# Side-chain swaps in a minibinder for a pyridoxamine 5'-phosphate oxidase-like protein

The starting design is a 72-residue minibinder that lays its second and third helices against a pyridoxamine 5'-phosphate oxidase-like protein from a Bacteroidota bacterium.

Target sequence, possibly a single domain: MSNLVAVRKYIEEIFKTSRFAVLATEGDGQPHASFIAITPMDSYRALIFATYRNTRKYSNLTRNGKVALLVESGKYLNQTQQDSFVLTAFGHVEEIGIADREFVFNKHLEWHPDLLAFMQTEDCTLVRIKVDTYQIVRGIDDVEWWTIADLDEAEEGDRGN

Starting binder: DFEERIEEVLQRFKKRVKQAEGLSDKQKERILSNAEALAAAQLKAAGSDDDDDDVLFEKFEMTLLFLVFAQY

The two are predicted to dock like this:
């Protein structure tokens, strides 16, 4: 319970302070890493990014929807070992229904208001990732794995109080 | 001063994009257009007093680079 509350706070903090992530995709046995602007959604159960369709990352994820995303805590000069963490999300691409497209677009724009023109560019489309697992490393000694079931349990515990 | 810093970085970025050998003309056009829109958005945000100018400047520079990285 208290450990899950602490991990949720770190998930929240990393996404509030880090706007970019490394996206890992795979095509024909070849891993590919690329750089995306990331938006959490659905209480961190989904992640959103925008991409041009004519790219290797998009070609890969349309053929293999399994992806990983890596976010580091930031580049602050004063960060200590306790303030530094790396988050990895493992998940899979999930179709955005026509009825949800405007909401997802507006959520991504809310998180990245300066990227409106990029998001409206002809070849640009939104991708939604359903998160299966978060891995968080804090300092040298502290590695945690969170599943979506763990997130659901933490929320139920908060309501019980 | 913040506005002047933004414009200086934008113009240097645009020059480098125009000279890049690894980008198609179409890629250059959309990067340049999106960079101008990004700069305009950053100048509007600076008036809100939400963040320190140094933080906003670092965000702007990284986001300009993102516009290039997004081509791949």
């Amino acid at each position: 319970m208290s450990n899950l509350v602490a991990v949720r706070k770190y998930i929240e903090e990393i996404f509030k302070t880090s706007r970019f992530a490394v996206l890992a995709t795979e095509g024909d046995g070849q891993p590919h890493a690329s750089f995306i602007a990331i938006t959490p959604m659905d209480s961190y159960r989904a992640l959103i990014f925008a991409t041009y369709r004519n790219t290797r990352k998009y070609s890969n994820l349309t053929r293999n929807g399994k992806v990983a995303l890596l976010v580091e805590s930031g580049k602050y000069l004063n960060q200590t070992q306790q303030d530094s963490f790396v988050l990895t999300a493992f998940g899979h691409v999930e179709e955005i229904g026509i009825a949800d497209r405007e909401f997802v677009f507006n959520k991504h724009l809310e998180w990245h208001p300066d990227l409106l023109a990029f998001m409206q560019t002809e070849d640009c489309t939104l991708v939604r990732i359903k998160v299966d697992t978060y891995q968080i490393v804090r300092g040298i000694d502290d590695v945690e794995w969170w599943t979506i079931a763990d997130l659901d349990e933490a929320e139920e515990g908060d309501r019980g109080n | 001063d913040f506005e002047e810093r933004i414009e200086e970085v934008l113009q240097r970025f645009k020059k480098r994009v125009k000279q890049a050998e690894g980008l198609s003309d179409k890629q250059k056009e959309r990067i340049l257009s999106n960079a101008e829109a990004l700069a305009a958005a950053q100048l509007k945000a600076a008036g809100s007093d939400d963040d320190d100018d140094d933080v906003l400047f670092e965000k702007f520079e990284m986001t300009l680079l993102f516009l290039v990285f997004a081509q791949y």

On binder helix 3, Phe66 rests in a hydrophobic patch formed by the target's Phe20, Phe35, Ile36, Ala37, Leu115 and Phe118. On helix 2, Asn34 hydrogen-bonds to target Tyr52 and Thr121, and Gln42 to target Asp114.

All structures and outcomes here come from comparing predicted interfaces, with nothing measured. Each round modifies the baseline, the best design so far. Residues belong to the binder unless marked as the target's.

## Asn34His + Gln71Phe

What happens when an amide on each helix becomes a ring? The design ranks lower and is set aside. His34 keeps the hydrogen bond to target Thr121 but trades the one to target Tyr52 for the backbone of target Ala117. Phe71 still lies against target Tyr52, while Leu67 leaves target Phe118. These losses may explain the drop, though either swap could be responsible.

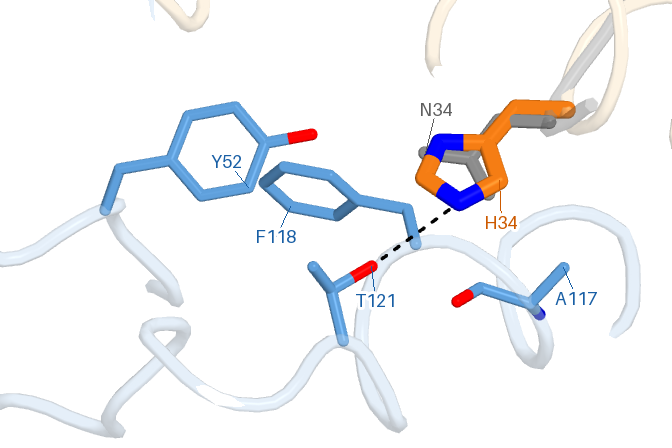
Asn34His, with the old side chain gray, the new one orange, and target Tyr52, Ala117, Phe118 and Thr121 blue. Dashes in these pictures mark polar contacts in a single prediction; the text goes by what most predictions agree on, which may be fewer bonds.

## Gln42Tyr + Tyr72Trp

How do larger side chains fare on helix 2 and at the chain's end? This pair ranks higher and becomes the baseline. Tyr42 preserves the hydrogen bond to target Asp114, packs against it too, and adds a bond to target Arg19. Trp72, like the tyrosine before it, only grazes the target, and Ala70 loses touch with target Tyr52. The contacts point toward Tyr42, but neither swap is tested alone.

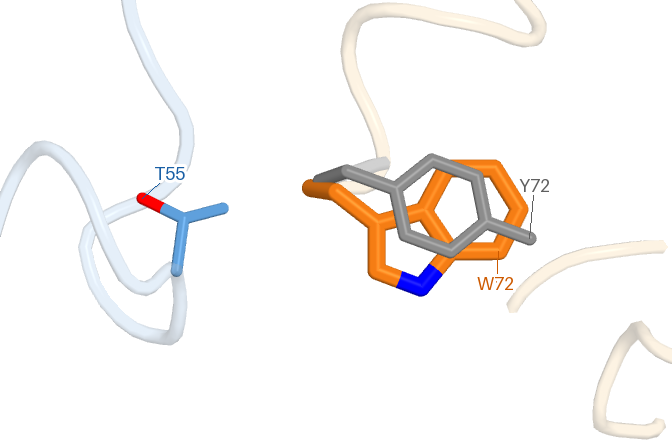
Tyr72Trp beside target Thr55.

## Leu38His + Phe66Tyr

Can a hydrophobic residue on each helix take on polar character? The variant is predicted to bind far worse, so the baseline stays. His38 adds a hydrogen bond to target Asp114, while Tyr42 loses its hold on that residue. Tyr66 keeps the same neighbors as phenylalanine. Competition for the aspartate, or a hydroxyl in a greasy patch, may outweigh the contacts gained elsewhere.

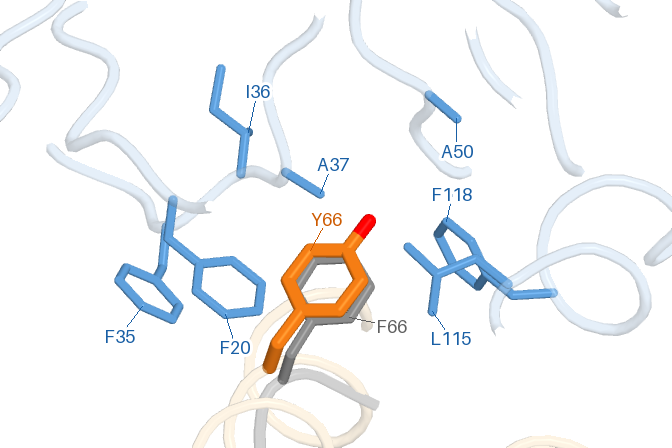
Phe66Tyr among target Phe20, Phe35, Leu115 and Phe118.

## Phe66Leu + Leu67Arg

What if the middle of helix 3 gives up a ring and gains a charge? The design ranks far lower and is dropped. Phe66 had filled the hydrophobic patch, with Leu67 against target Phe118. The variant cannot be placed reliably on the target, so poorer filling and an ill-suited charge are only plausible explanations.

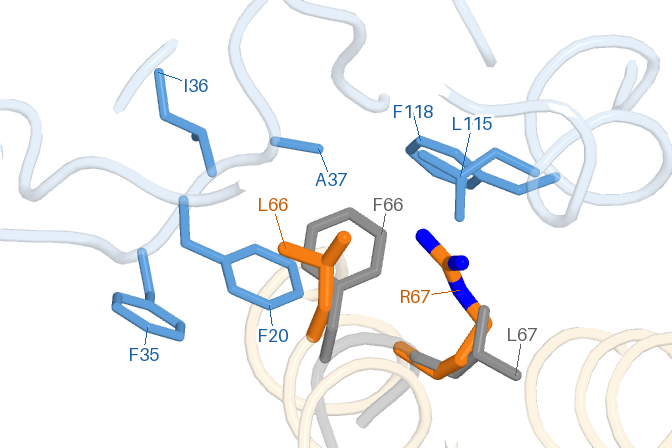
Phe66Leu + Leu67Arg with target Phe20, Phe35, Leu115 and Phe118.

## Phe69Ala + Gln71His

Does it matter if the end of helix 3 loses one ring and gains another? The ranking hardly moves, and the baseline stands. Ala69 still touches target Phe35, and His71 takes over glutamine's packing against target Tyr52, although Lys59 slips off target Arg19. The large ring at 69 appears dispensable.

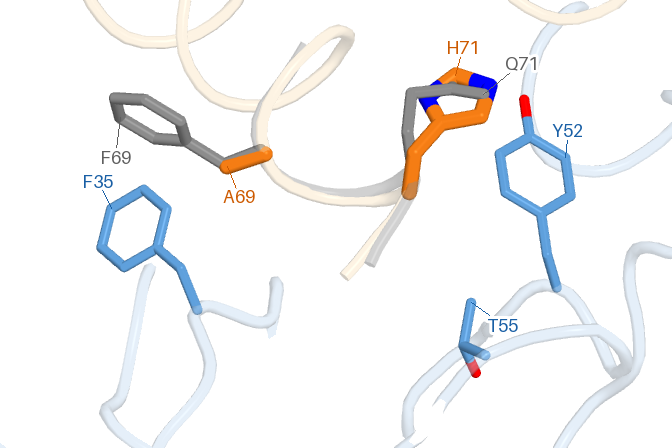
Phe69Ala + Gln71His near target Phe35, Tyr52 and Thr55.

## Phe66Ser

Could a small polar residue serve at position 66? It underperforms by a wide margin in silico, and phenylalanine stays. Serine reaches target Phe20 and Phe35 but loses the target's Ile36, Ala37, Leu115 and Phe118. New contacts from Glu58 and Thr63 do not compensate. This lone swap shows that Phe66 matters, probably because its broad, wholly nonpolar ring covers the patch.

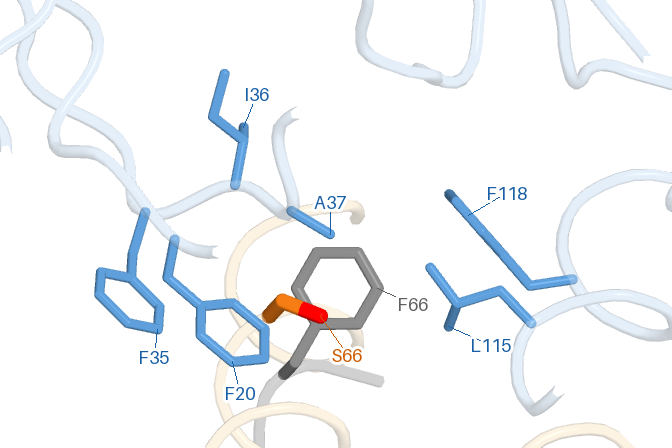
Phe66Ser facing target Phe20, Phe35, Ile36, Ala37, Leu115 and Phe118.

## Arg30Ile + Tyr42Leu

How does helix 2 respond to branched hydrocarbon side chains? Predicted binding is far worse, and neither swap is kept. Ile30 scarcely reaches target Tyr52 and Thr121, where arginine had packed, and Gln71 also leaves that tyrosine. Leu42 has no lasting contact, forfeiting the hydrogen bonds to target Arg19 and Asp114. Reach and polar tips seem useful here, though the two effects cannot be separated.

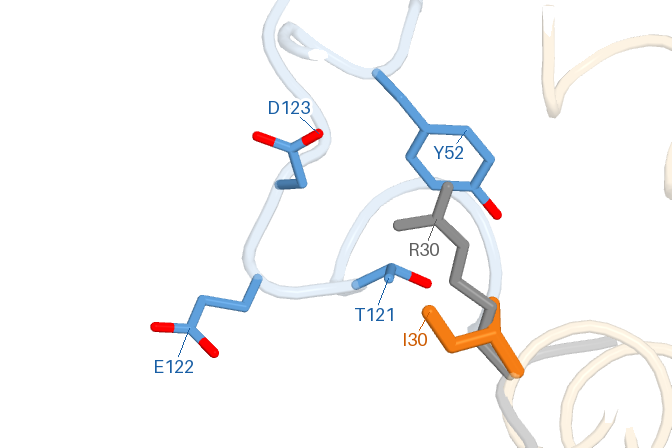
Arg30Ile with target Tyr52, Thr121, Glu122 and Asp123.

## Ala41Tyr

Is there room for a large ring at position 41 on helix 2? The design outperforms the baseline in silico and replaces it. Alanine touched only target Asp114, whereas tyrosine also lies against target Pro113. Aromatic rings often pair well with proline, which may explain the gain. Meanwhile, Thr63 gains a hydrogen bond to target Arg19, and Lys59 moves away from that arginine, perhaps easing charge repulsion.

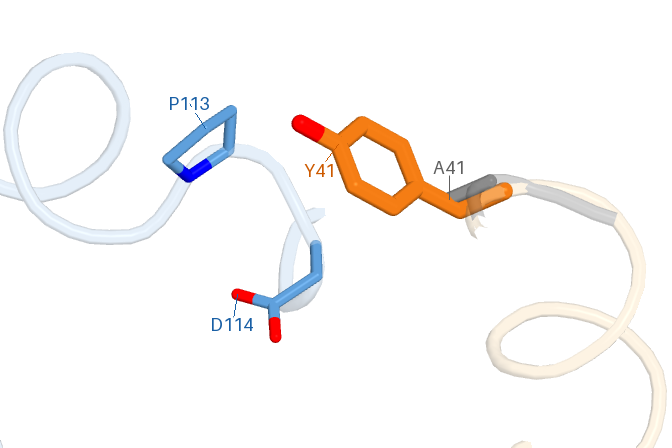
Ala41Tyr beside target Pro113 and Asp114.

## Gln71Met

Can methionine stand in for glutamine at the end of helix 3? It ranks lower, so Gln71 remains. Glutamine rested against target Tyr52, while methionine merely brushes the target's Tyr52, Asn54 and Thr55. Thr63 picks up contact with target Phe20 without making up the difference. The fairly polar edge around position 71 may prefer a polar partner.

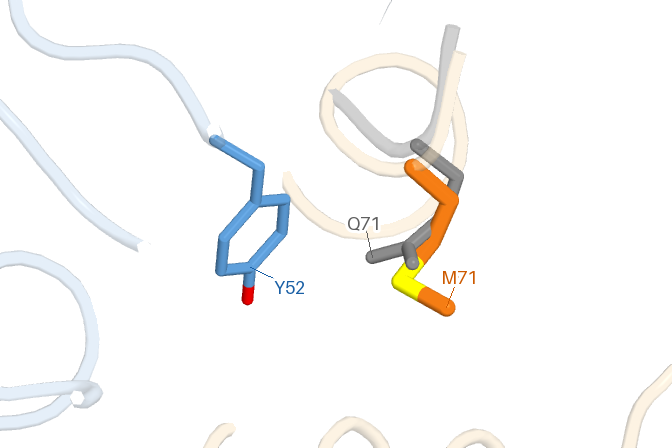
Gln71Met next to target Tyr52.

## Arg30Glu + Asn34Glu

What does negative charge do on helix 2? This pair is predicted to bind worse and is discarded. Glu34 retains the hydrogen bonds to target Tyr52 and Thr121, but Glu30 largely loses arginine's packing there. Gln71 gains a bond to target Tyr52, and Leu67 leaves target Phe118. Repulsion from the target's nearby Glu122 and Asp123 may contribute.

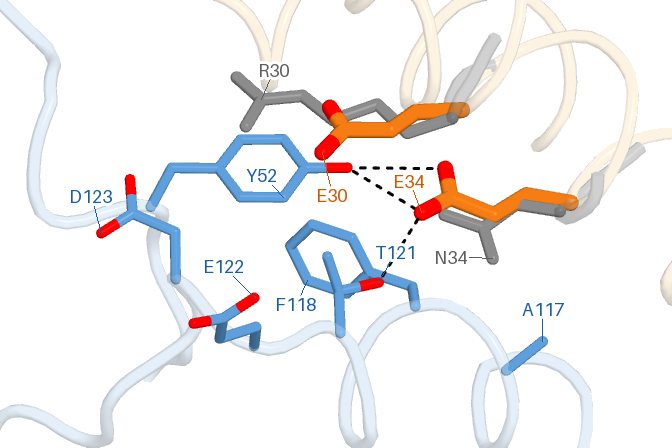
Arg30Glu + Asn34Glu with target Tyr52, Phe118, Thr121, Glu122 and Asp123.

## Arg30Lys + Phe69Ala

What if position 30 stays positive while position 69 shrinks? The result is about level with the baseline, which is retained. Lys30 packs against target Tyr52 and Thr121 as arginine did and adds a salt bridge to target Asp123. Ala69 still meets target Phe35. An extra salt bridge need not improve a design, perhaps because water competes for exposed charges.

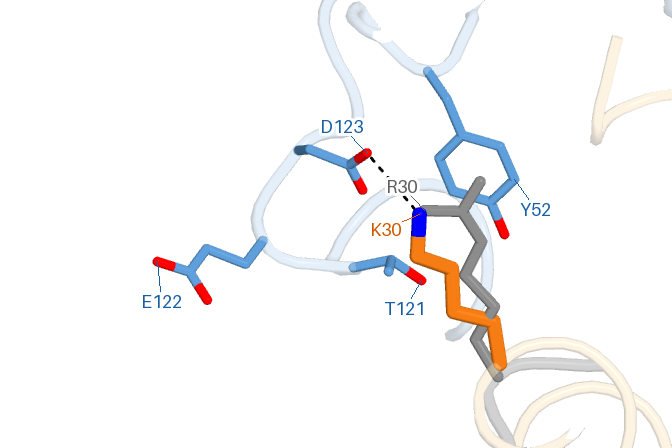
Arg30Lys near target Tyr52, Thr121, Glu122 and Asp123.

## Trp72His

Does ring size matter in the terminal loop? Predicted binding is essentially unchanged, and Trp72 stays. Tryptophan skimmed the target's His32, Thr55, Arg56 and Lys57, while His72 makes a backbone-to-backbone hydrogen bond with target Arg56. Such a bond needs no particular ring, suggesting that this side chain contributes little.

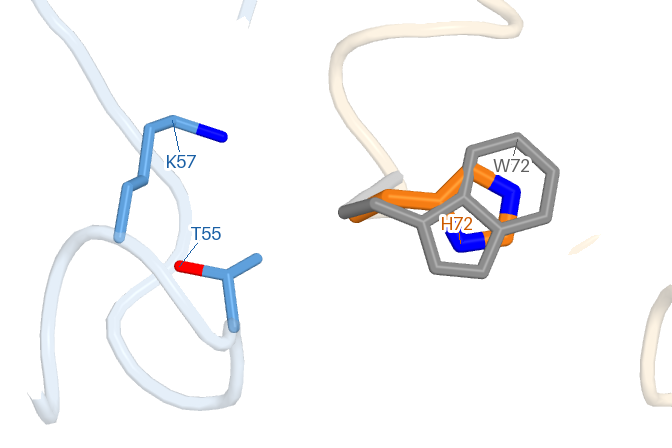
Trp72His alongside target Thr55 and Lys57.

## Thr63Val

What follows when a methyl replaces a hydroxyl on helix 3? The design ranks about the same, and threonine is kept. Valine loses the hydrogen bond to target Arg19 and only lightly touches the surrounding surface. That bond apparently adds little, possibly because it merely replaces bonds to water.

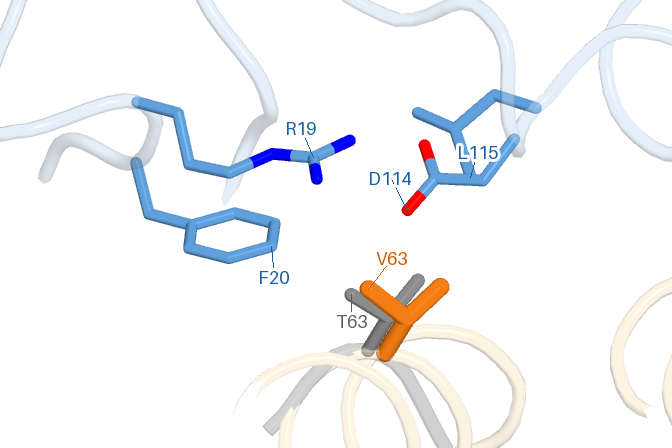
Thr63Val with target Arg19, Phe20, Asp114 and Leu115.

## Leu65Lys + Phe69Ala

How does helix 3 fare with less hydrophobic bulk? The design ranks higher, and both swaps enter the baseline. Neither leucine nor lysine at 65 holds any lasting contact with the target, and Ala69 keeps phenylalanine's contact with target Phe35. The contacts therefore do not explain the gain. Phe69Ala appeared in neutral pairs earlier, which hints at a role for Lys65 without isolating it.

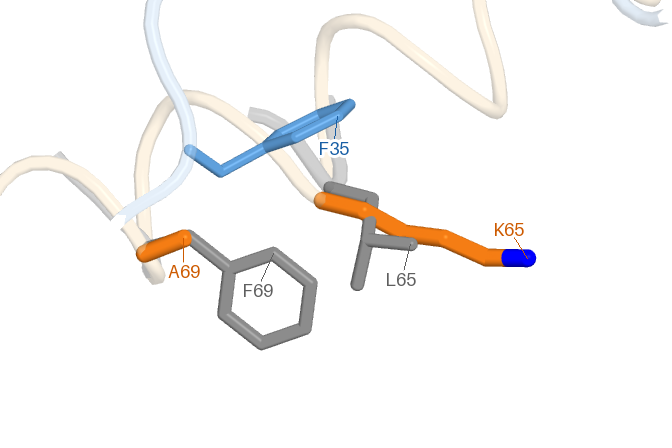
Leu65Lys + Phe69Ala with target Phe35.

## Lys59Asn + Ala70Leu

What comes of removing a charge early in helix 3 and adding bulk near its end? The pair underperforms in silico and is left behind. Asn59 loses lysine's contact with target Tyr76. Leu70 keeps alanine's contacts and adds target Tyr52, and Arg30 gains a salt bridge to target Asp123. However, Leu67 leaves target Phe118, and Asn34 and Thr63 lose hydrogen bonds to target Thr121 and Asp114, respectively. Either the shorter residue at 59 or crowding at 70 could be costly.

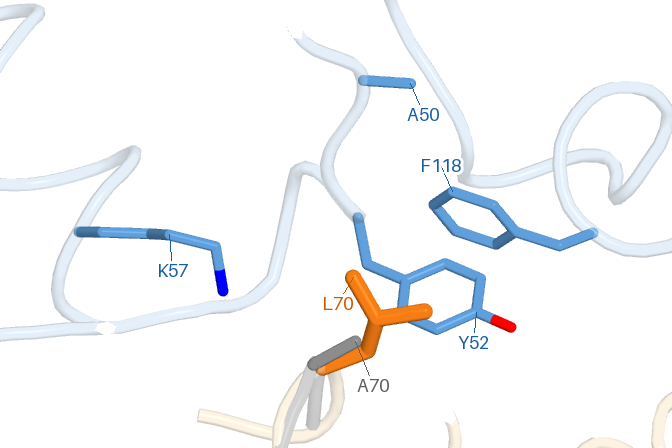
Ala70Leu among target Ala50, Tyr52, Lys57 and Phe118.

## Gln71Ile

Would a branched hydrophobic residue suit position 71? It is predicted to bind worse, leaving the baseline in place. Isoleucine lies against target Tyr52 just as glutamine does, so the contacts offer no clear cause. Still, methionine also ranked lower, as did the pair containing phenylalanine, while the pair containing histidine held level. That pattern suggests a preference for polarity.

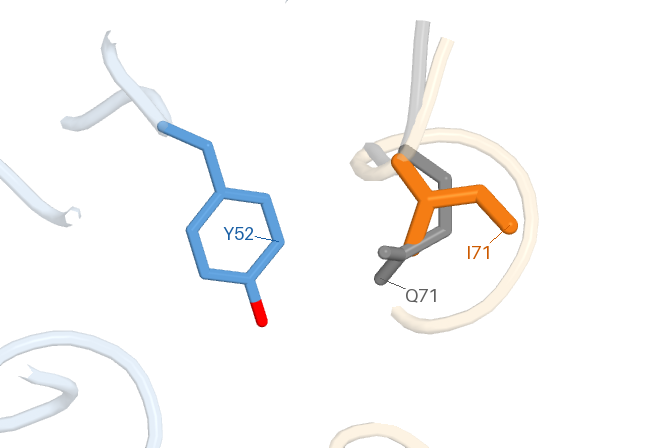
Gln71Ile beside target Tyr52.

## The resulting design and what the target favors

The best design carries Ala41Tyr + Gln42Tyr + Leu65Lys + Phe69Ala + Tyr72Trp. It ranks far higher than the start, and its interface is predicted with confidence.

Final binder: DFEERIEEVLQRFKKRVKQAEGLSDKQKERILSNAEALAAYYLKAAGSDDDDDDVLFEKFEMTLKFLVAAQW

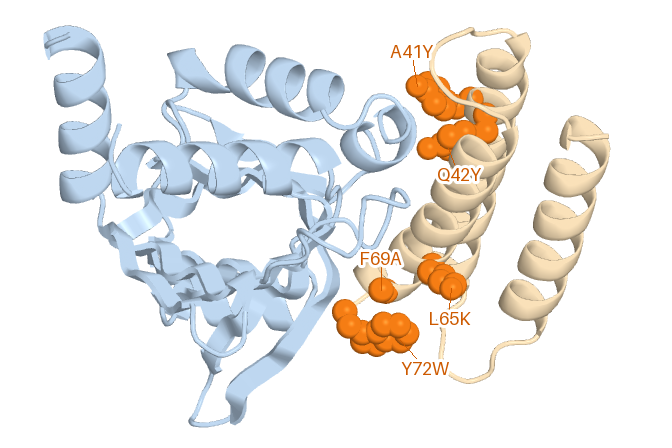
The whole final complex, with the target pale blue, the binder pale orange and side chains that differ from the start as orange spheres.

The predictions favor phenylalanine at binder position 66 to cover the target's hydrophobic patch, flanked by nonpolar Met62 and Leu67. On helix 2, they favor tyrosine at 41 against target Pro113. Paired swaps also suggest a hydrogen-bonding tyrosine at 42, leucine at 38, asparagine at 34 and a long positive side chain at 30. Position 71 does best with a polar residue beside target Tyr52. Positions 63, 69 and 72 tolerate the alternatives tried, and lysine at 65 is favored together with alanine at 69.

The predictions argue against serine at 66 and hydrophobic residues at 71. With less certainty about the individual swaps, they also disfavor leucine or tyrosine at 66, arginine at 67, acids at 30 and 34, shorter side chains at 30, 42 and 59, and added bulk at 70.